The surface this antibody Fv covers on a mycobacterial tyrosine-type recombinase/integrase combines strands bearing hydrophobic and basic side chains, a few helical residues, and loops rich in glycine and histidine.

Target: YPKQPPRPAGDDVWQAALAKADRRIELMIRLAGEAGLRRAEAAQAHTGDLMDGGLLLVHGKGGKRRIVPISDYLAALIRDTPHGYLFPNGTGGHLTAEHVGKLVSRALPGDAT

Starting design: VH: EVKLQESGGGLVQPGGSLKLSCATSGFTFSRYEMYWVRQTPEKRLEWVAYIDPDGDNKYYPDTVKGRFTISRDNAKNTLYLQMSRLKSEDTAMYYCARGEDTYGMDYWGQGTTVTVSS VL: DIVLTQSPSSLSASLGDTITITCHASQNIWIFLSWYQQKPGNIPKLLIYKASNLHTGVPSRFSGSGSGTGFTLTISSLQPEDIATYYCQQNFEHPSTFGGGTKLEIK

The two are predicted to dock like this:
Amino acid sequence: YPKQPPRPAGDDVWQAALAKADRRIELMIRLAGEAGLRRAEAAQAHTGDLMDGGLLLVHGKGGKRRIVPISDYLAALIRDTPHGYLFPNGTGGHLTAEHVGKLVSRALPGDAT
Amino acid sequence: EVKLQESGGGLVQPGGSLKLSCATSGFTFSRYEMYWVRQTPEKRLEWVAYIDPDGDNKYYPDTVKGRFTISRDNAKNTLYLQMSRLKSEDTAMYYCARGEDTYGMDYWGQGTTVTVSS
Amino acid sequence: DIVLTQSPSSLSASLGDTITITCHASQNIWIFLSWYQQKPGNIPKLLIYKASNLHTGVPSRFSGSGSGTGFTLTISSLQPEDIATYYCQQNFEHPSTFGGGTKLEIK
């Protein structure tokens, strides 16, 4: 396939984005970078997915689930989030995977899209 | 007060179709996942359909996949189950229930009976 | 599909007793198990979610424990209104599955 697929973010791009992010964007970036969530998985994330011992339930494709370890800091961010979806859309649901992807992409320095 | 009320059940012959409705009130319907759960004459509980708050994700067990379709109208606070190619094994009390993530199904309707008999 | 096996299938006990009902999952479901009570002629009601958390309004004589594949519902100080069938349900993945039920009678 001829280029250009989006480049994956490097560690320095990741750290620069974290330094500038508001709380919601920081949460998105950390779910993607630290916990390895895909944008569709992050979009569905819910405060009820946080488990004791720094574990997070991930809502995978097709209704399949997995458990991933997360840092104490990320767990605290989730714990401080009001009950419900981590990224609500204002009408009862959550942001789309596409919308989450756009927000994260815009937050990355140098546009590593 | 949270209320869920099913309707549309009845007697139908094998191969037939029915559409169940669940009217809801007393909560913000669009914020909740919704389920259809059936209870057989033997009193076994079986989940038969799931729909997320926006209607983007729908899941079914293999026993009904391809025959049952869950849908929701958030403007009308109403959940639906379209059942096609009904079999005698589908005879049950059908409940709608609301859920939130992994917190279980905290409110159930009163149920509507579907009987599939020749 | 994740199979839940409840034990016993039926149970007879005296008022004031403490009883336990078990639910075994065919694979690790961590803590994602709910318990429901269905009194005769009534609809199911949520008792416990995430293995050990009491749903609002549930008396404290009900308790849940367990993780992984083994789970227990405990009812202490059994009351006449506890006559019911009890079901476990896994909320870990779709399709969500139920145990076969445990019918509790008070002698």
């Amino acid at each position: 396939y001829p280029k250009q697929p989006p480049r994956p973010a490097g560690d320095d791009v990741w750290q620069a984005a974290l330094a500038k992010a508001d709380r919601r964007i920081e949460l998105m970036i950390r779910l993607a970078g630290e916990a390895g969530l895909r944008r569709a998985e992050a979009a569905q994330a819910h405060t009820g997915d946080l488990m004791d011992g720094g574990l997070l339930l991930v809502h995978g494709k097709g209704g399949k689930r997995r458990i991933v370890p997360i840092s104490d800091y990320l767990a605290a961010l989730i714990r401080d989030t009001p009950h419900g979806y981590l990224f609500p859309n204002g009408t009862g649901g959550h942001l789309t995977a596409e919308h989450v992807g756009k927000l994260v992409s815009r937050a990355l320095p140098g546009d590593a899209t | 007060e949270v209320k869920l009320q099913e309707s549309g059940g009845g007697l139908v012959q094998p191969g037939g179709s029915l559409k169940l409705s669940c009217a809801t009130s007393g909560f913000t319907f669009s914020r909740y996942e919704m389920y259809w759960v059936r209870q057989t004459p033997e009193k076994r509980l079986e989940w038969v359909a799931y729909i997320d708050p926006d209607g983007d994700n729908k899941y079914y067990p293999d026993t009904v996949k391809g025959r049952f379709t869950i849908s929701r109208d958030n403007a009308k606070n109403t959940l639906y189950l379209q059942m096609s190619r009904l079999k005698s094994e589908d005879t049950a009390m059908y409940y709608c229930a609301r859920g939130e993530d992994t917190y279980g199904m905290d409110y159930w309707g009163q149920g509507t009976t579907v009987t599939v008999s020749s | 599909d994740i199979v839940l096996t409840q034990s016993p299938s039926s149970l007879s006990a005296s008022l004031g007793d403490t009883i336990t009902i078990t639910c075994h999952a065919s694979q690790n479901i961590w803590i994602f198990l709910s318990w429901y009570q269905q009194k005769p002629g009534n609809i199911p009601k949520l008792l416990i979610y995430k293995a050990s958390n009491l749903h609002t309004g549930v008396p404290s004589r009900f308790s849940g424990s367990g993780s992984g594949t083994g789970f227990t519902l405990t009812i202490s100080s059994l009351q006449p209104e506890d006559i019911a069938t009890y079901y476990c349900q896994q909320n870990f993945e779709h399709p969500s599955t139920f145990g076969g039920g445990t019918k509790l009678e008070i002698k």

Numbering runs sequentially along each chain, following no antibody scheme. All structures and binding outcomes here are computed, and none has been measured. Each round is compared with the baseline, the best design so far.

Consider VH p.Tyr103Lys/VL p.Phe32Val/VL p.Phe92Ser. VH Tyr103 rests against target Gly48 and His83, while the two phenylalanines cover target Met51, Leu57, Arg65 and Ile67. Predicted binding worsens sharply. No reliable pose emerges, plausibly because three aromatic contacts go at once.

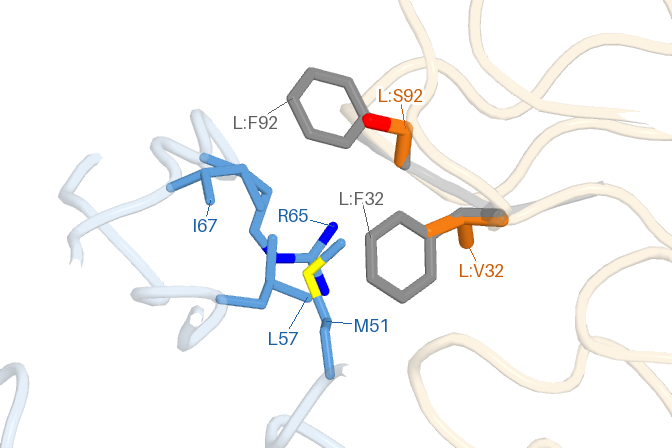
VL p.Phe92Ser/p.Phe32Val overlaid on the baseline pose, with old side chains gray, new ones orange, and target Met51, Leu57, Arg65 and Ile67 blue. Throughout, dashed lines are the polar contacts of just the one model drawn; a bond that most other predictions lack is treated as absent in the text.

Next, VH p.Tyr59Glu/VH p.Asp101Ser/VL p.Phe92Ile revisits VL Phe92. VH Tyr59 lies against target Gly62 and Gly63; VH Asp101 touches target His46 and hydrogen-bonds to His59, near the like-charged Asp49. Against this target, the variant is a far worse predicted binder. Its placement is uncertain, and the blame cannot be divided.

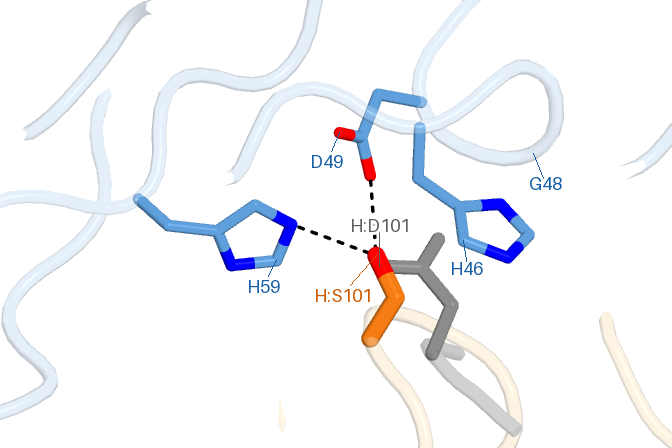
VH p.Asp101Ser with target His46, Gly48, Asp49 and His59.

VL p.Phe92His alone replaces the ring contacting target Leu57, Arg65 and Ile67. Here's what it does: it greatly lowers predicted affinity. No dependable pose remains, suggesting that a smaller, polar ring suits this greasy patch poorly.

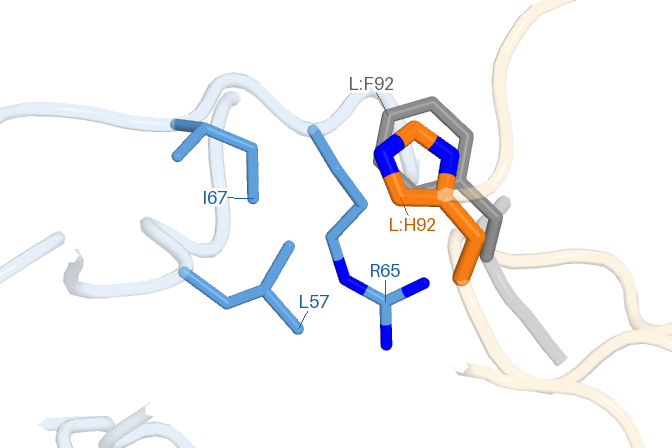
VL p.Phe92His overlaid on the baseline pose, with target Leu57, Arg65 and Ile67.

VH p.Tyr59Pro removes the tyrosine that covers target Gly62 and Gly63 and hydrogen-bonds to the latter's backbone. The expected effect on affinity is strongly detrimental. The binder cannot be placed confidently; proline probably sacrifices that flat contact and may distort its own backbone.

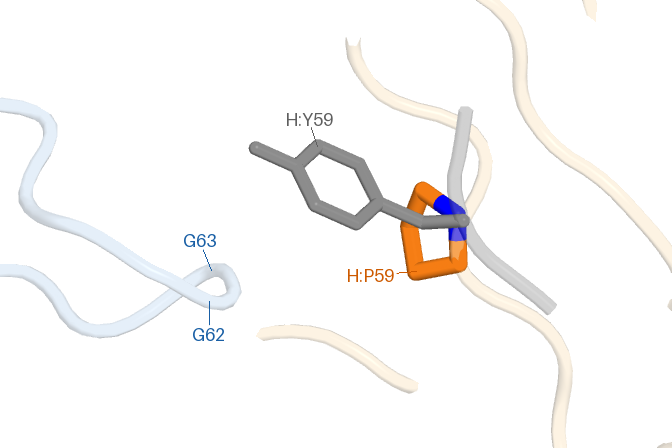
VH p.Tyr59Pro with target Gly62 and Gly63.

The next change is VH p.Arg31Tyr, where arginine touches target Gly92. The modelled hold is neither noticeably tighter nor looser, so arginine stays. Tyrosine also reaches target Thr91, but that contact apparently adds little.

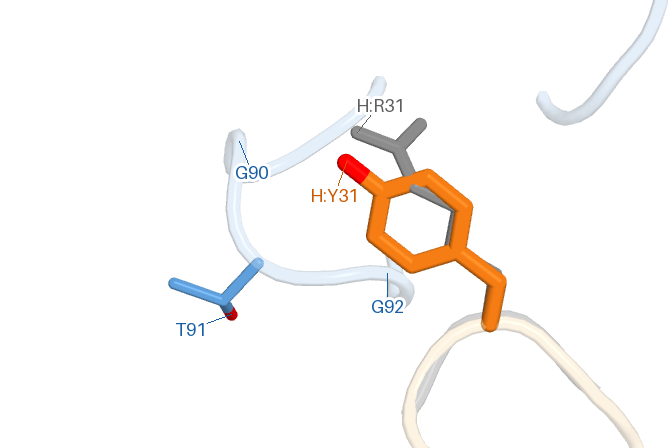
VH p.Arg31Tyr with target Gly90, Thr91 and Gly92.

VL p.Phe32Val/p.Phe92Tyr alters both rings touching target Leu57. So, versus the baseline, the variant is predicted to bind much more weakly. No convincing pose forms. Valine may fall short of target Met51, or tyrosine's hydroxyl may resist burial.

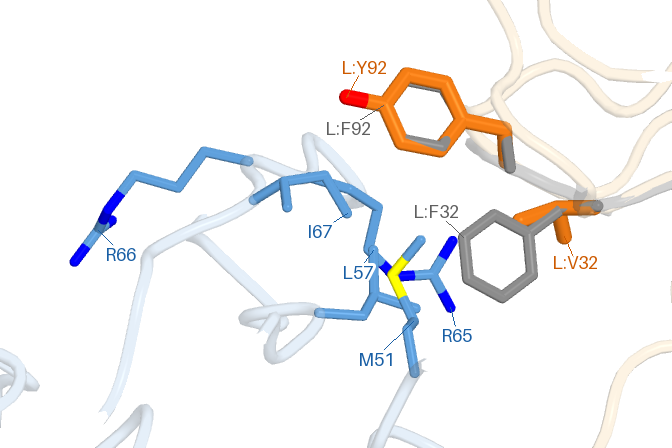
VL p.Phe92Tyr/p.Phe32Val overlaid on the baseline pose, with target Met51, Leu57, Arg65 and Ile67.

Consider VL p.Phe92Ile/p.Glu93His, which replaces the ring on target Leu57 and Ile67 and a glutamate salt-bridged to target Lys64. Computed binding deteriorates badly. With no trustworthy pose, lost packing and lost charge pairing are both possible causes.

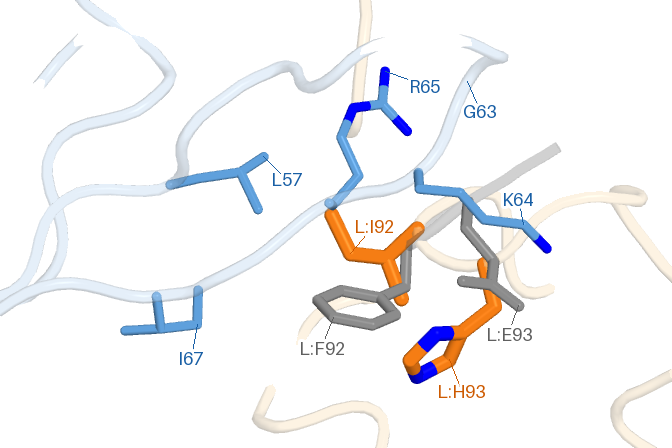
VL p.Phe92Ile/p.Glu93His overlaid on the baseline pose, with target Leu57, Lys64, Arg65 and Ile67.

VH p.Asp101Ser/VL p.Trp30Arg changes the aspartate bonded to target His59 and the tryptophan covering target Met51 and Ile67. This variant is a much poorer predicted binder than the baseline. Its pose is unresolved. Arginine seems ill-suited to those hydrophobic partners, though its effect is not isolated.

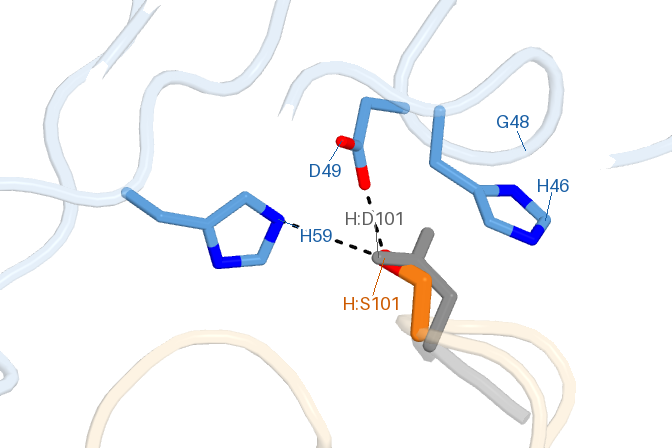
VH p.Asp101Ser beside target His46, Gly48, Asp49 and His59.

VL p.Asn91Glu replaces a CDR-L3 asparagine that only grazes target Arg65. Here's what that does: it raises predicted affinity, making this the new baseline. The VL Glu91 backbone hydrogen-bonds to target Arg65, while VL Phe92 loses its equivalent bond. Negative charge near the basic strand may help, since trading backbone bonds hardly explains the gain.

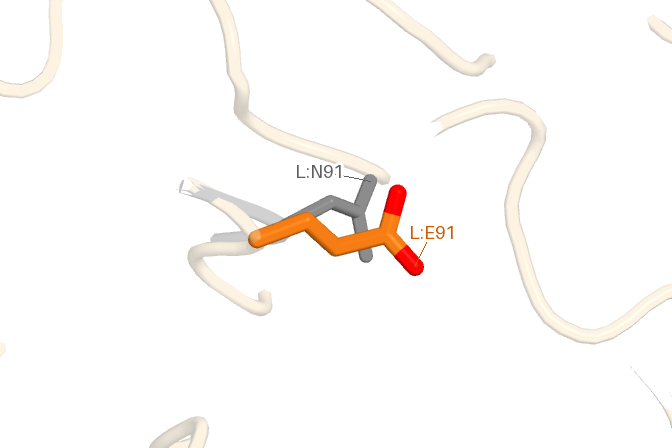
Close-up of VL p.Asn91Glu, with no target residue near enough to draw.

VH p.Arg31Tyr/p.Asp101Ser changes the arginine on target Gly92 and the aspartate by target His46, Asp49 and His59. The expected effect on affinity is detrimental. Tyrosine again adds target Thr91, serine hydrogen-bonds to target Asp49 instead of His59, and VL Phe92 regains its backbone bond. Because the tyrosine alone is roughly neutral in the starting design, serine is the likelier culprit.

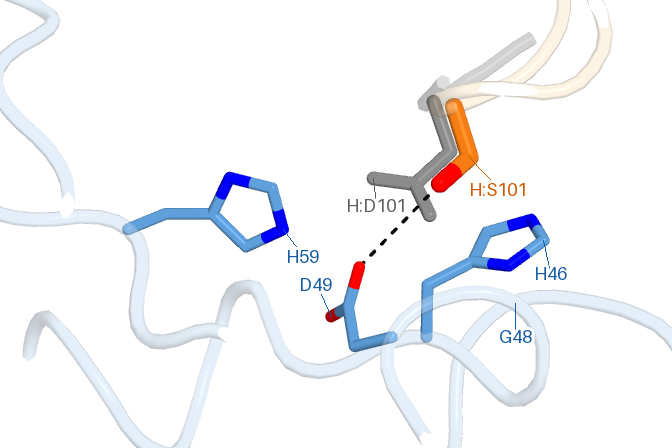
VH p.Asp101Ser among target His46, Gly48, Asp49 and His59.

Now the change is VH p.Asp101Asn/VL p.His94Tyr. Besides that same aspartate, it replaces a histidine that touches target Gly63, pairs backbones with it and hydrogen-bonds to target Arg65. The modelled hold is tighter, and both substitutions carry forward. Asparagine nestles against target His46 and Gly48 and hydrogen-bonds to Asp49. Tyrosine keeps only the packing, while VL Phe92 recovers its backbone bond. Relieving charge repulsion while preserving aspartate's shape could explain the gain, but neither substitution is tested alone.

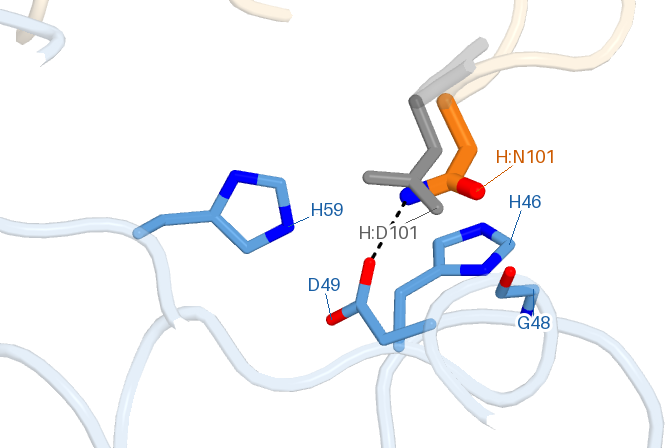
VH p.Asp101Asn with target His46, Gly48, Asp49 and His59.

VH p.Tyr59Gln/VL p.Phe92Gln exchanges the ring on target Gly62 and Gly63 and the one on target Leu57 and Ile67. So, against the updated baseline, predicted binding is far weaker. No credible pose appears; flexible, polar glutamines probably cannot replace broad aromatic faces.

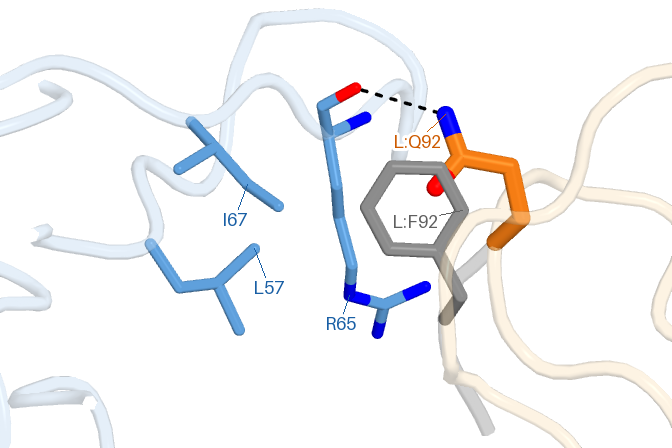
VL p.Phe92Gln with target Leu57, Arg65 and Ile67.

Consider VH p.Asn101His, at the asparagine contacting target His46, Gly48 and Asp49. It markedly worsens predicted binding. Histidine hydrogen-bonds to target Asp49 and His59 but leaves Gly48, and VH Pro53 loses contact with target Tyr85. The bulkier ring may shift the binder, costing more than an extra hydrogen bond repays.

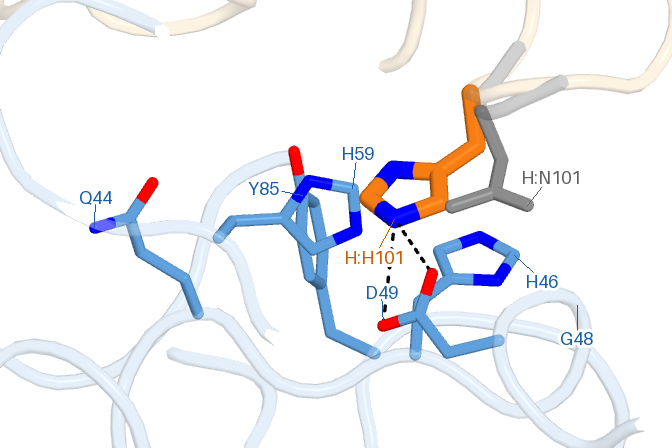
VH p.Asn101His with target His46, Gly48, Asp49, His59 and Tyr85.

VL p.Glu93Asp shortens a glutamate that now merely brushes target Arg65. The variant is about as good a predicted binder as the baseline, which stands. Aspartate forms a salt bridge with target Lys64 and bonds to the Arg65 backbone, and VL Tyr94 gains a backbone bond to target Lys64. The cost of shedding water may offset these contacts.

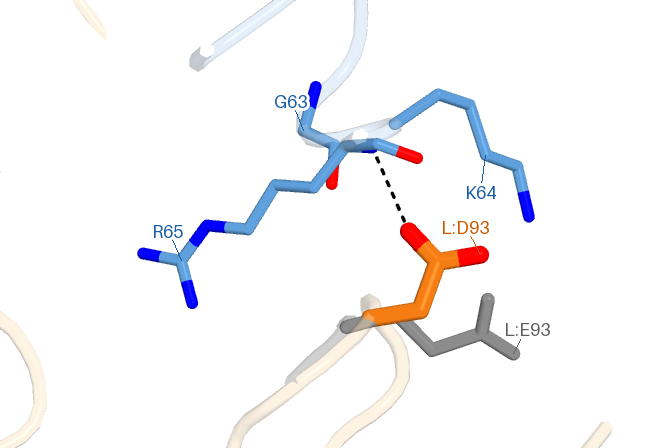
VL p.Glu93Asp with target Gly63, Lys64 and Arg65.

VH p.Asn57Lys/VL p.Asn53Lys/VL p.Glu93Asp combines that shortening with two lysines. VH Asn57 skims target Gln44 and His94, while VL Asn53 has no lasting target contact. Here's what the trio does: it raises predicted affinity, and all three are kept. VH Lys57 lies against target Gln44 and hydrogen-bonds to target His94, VL Asp93 bonds to the target Arg65 backbone, and VL Lys53 still lacks a steady partner. The longer reach of VH Lys57 is a plausible contributor, though unproven.

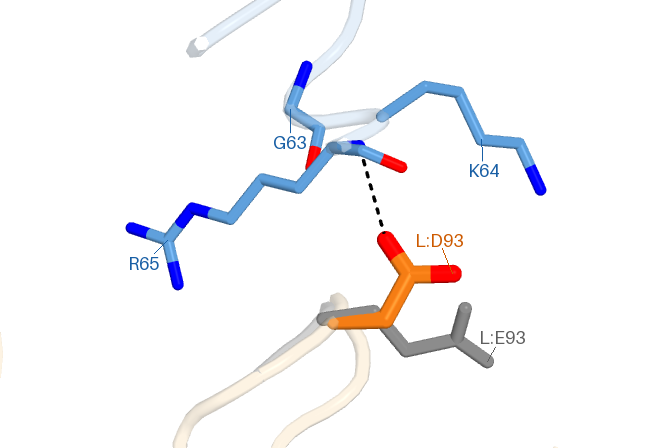
VL p.Glu93Asp beside target Gly63, Lys64 and Arg65.

The best design overall therefore carries VH p.Asn57Lys/p.Asp101Asn and VL p.Asn53Lys/p.Asn91Glu/p.Glu93Asp/p.His94Tyr. It is predicted to bind far better than the start, with a confidently modelled interface.

Final design: VH: EVKLQESGGGLVQPGGSLKLSCATSGFTFSRYEMYWVRQTPEKRLEWVAYIDPDGDKKYYPDTVKGRFTISRDNAKNTLYLQMSRLKSEDTAMYYCARGENTYGMDYWGQGTTVTVSS VL: DIVLTQSPSSLSASLGDTITITCHASQNIWIFLSWYQQKPGNIPKLLIYKASKLHTGVPSRFSGSGSGTGFTLTISSLQPEDIATYYCQQEFDYPSTFGGGTKLEIK

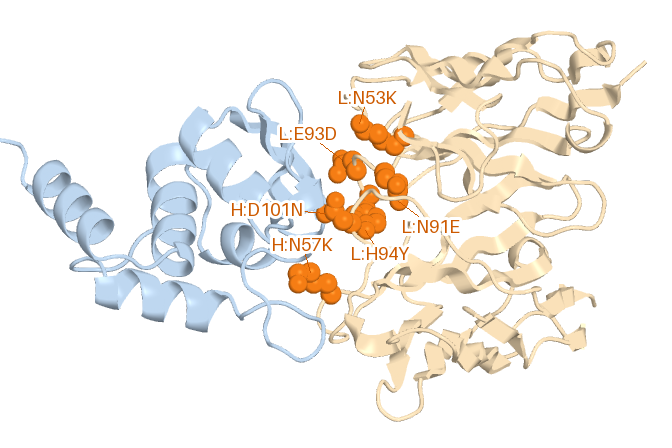
The whole final complex, with the target pale blue, the binder pale orange and side chains that differ from the start as orange spheres.

For this target, the predictions favor aromatic cover over its Met51, Leu57 and Ile67, supplied by VL Trp30, Phe32 and Phe92, plus VH Tyr59 on its Gly62 and Gly63 and VH Tyr103 on its Gly48 and His83. The evidence is firmest for VL Phe92 and VH Tyr59, each substituted alone.

Around those rings, they favor a compact, neutral amide at VH 101 facing target Asp49, glutamate at VL 91, and possibly lysine at VH 57, although only the glutamate is isolated as a gain. VH 31 accepts arginine or tyrosine, and VL 93 either acid. They discourage swapping the core aromatics for smaller or polar residues, and placing histidine, or probably serine, at VH 101.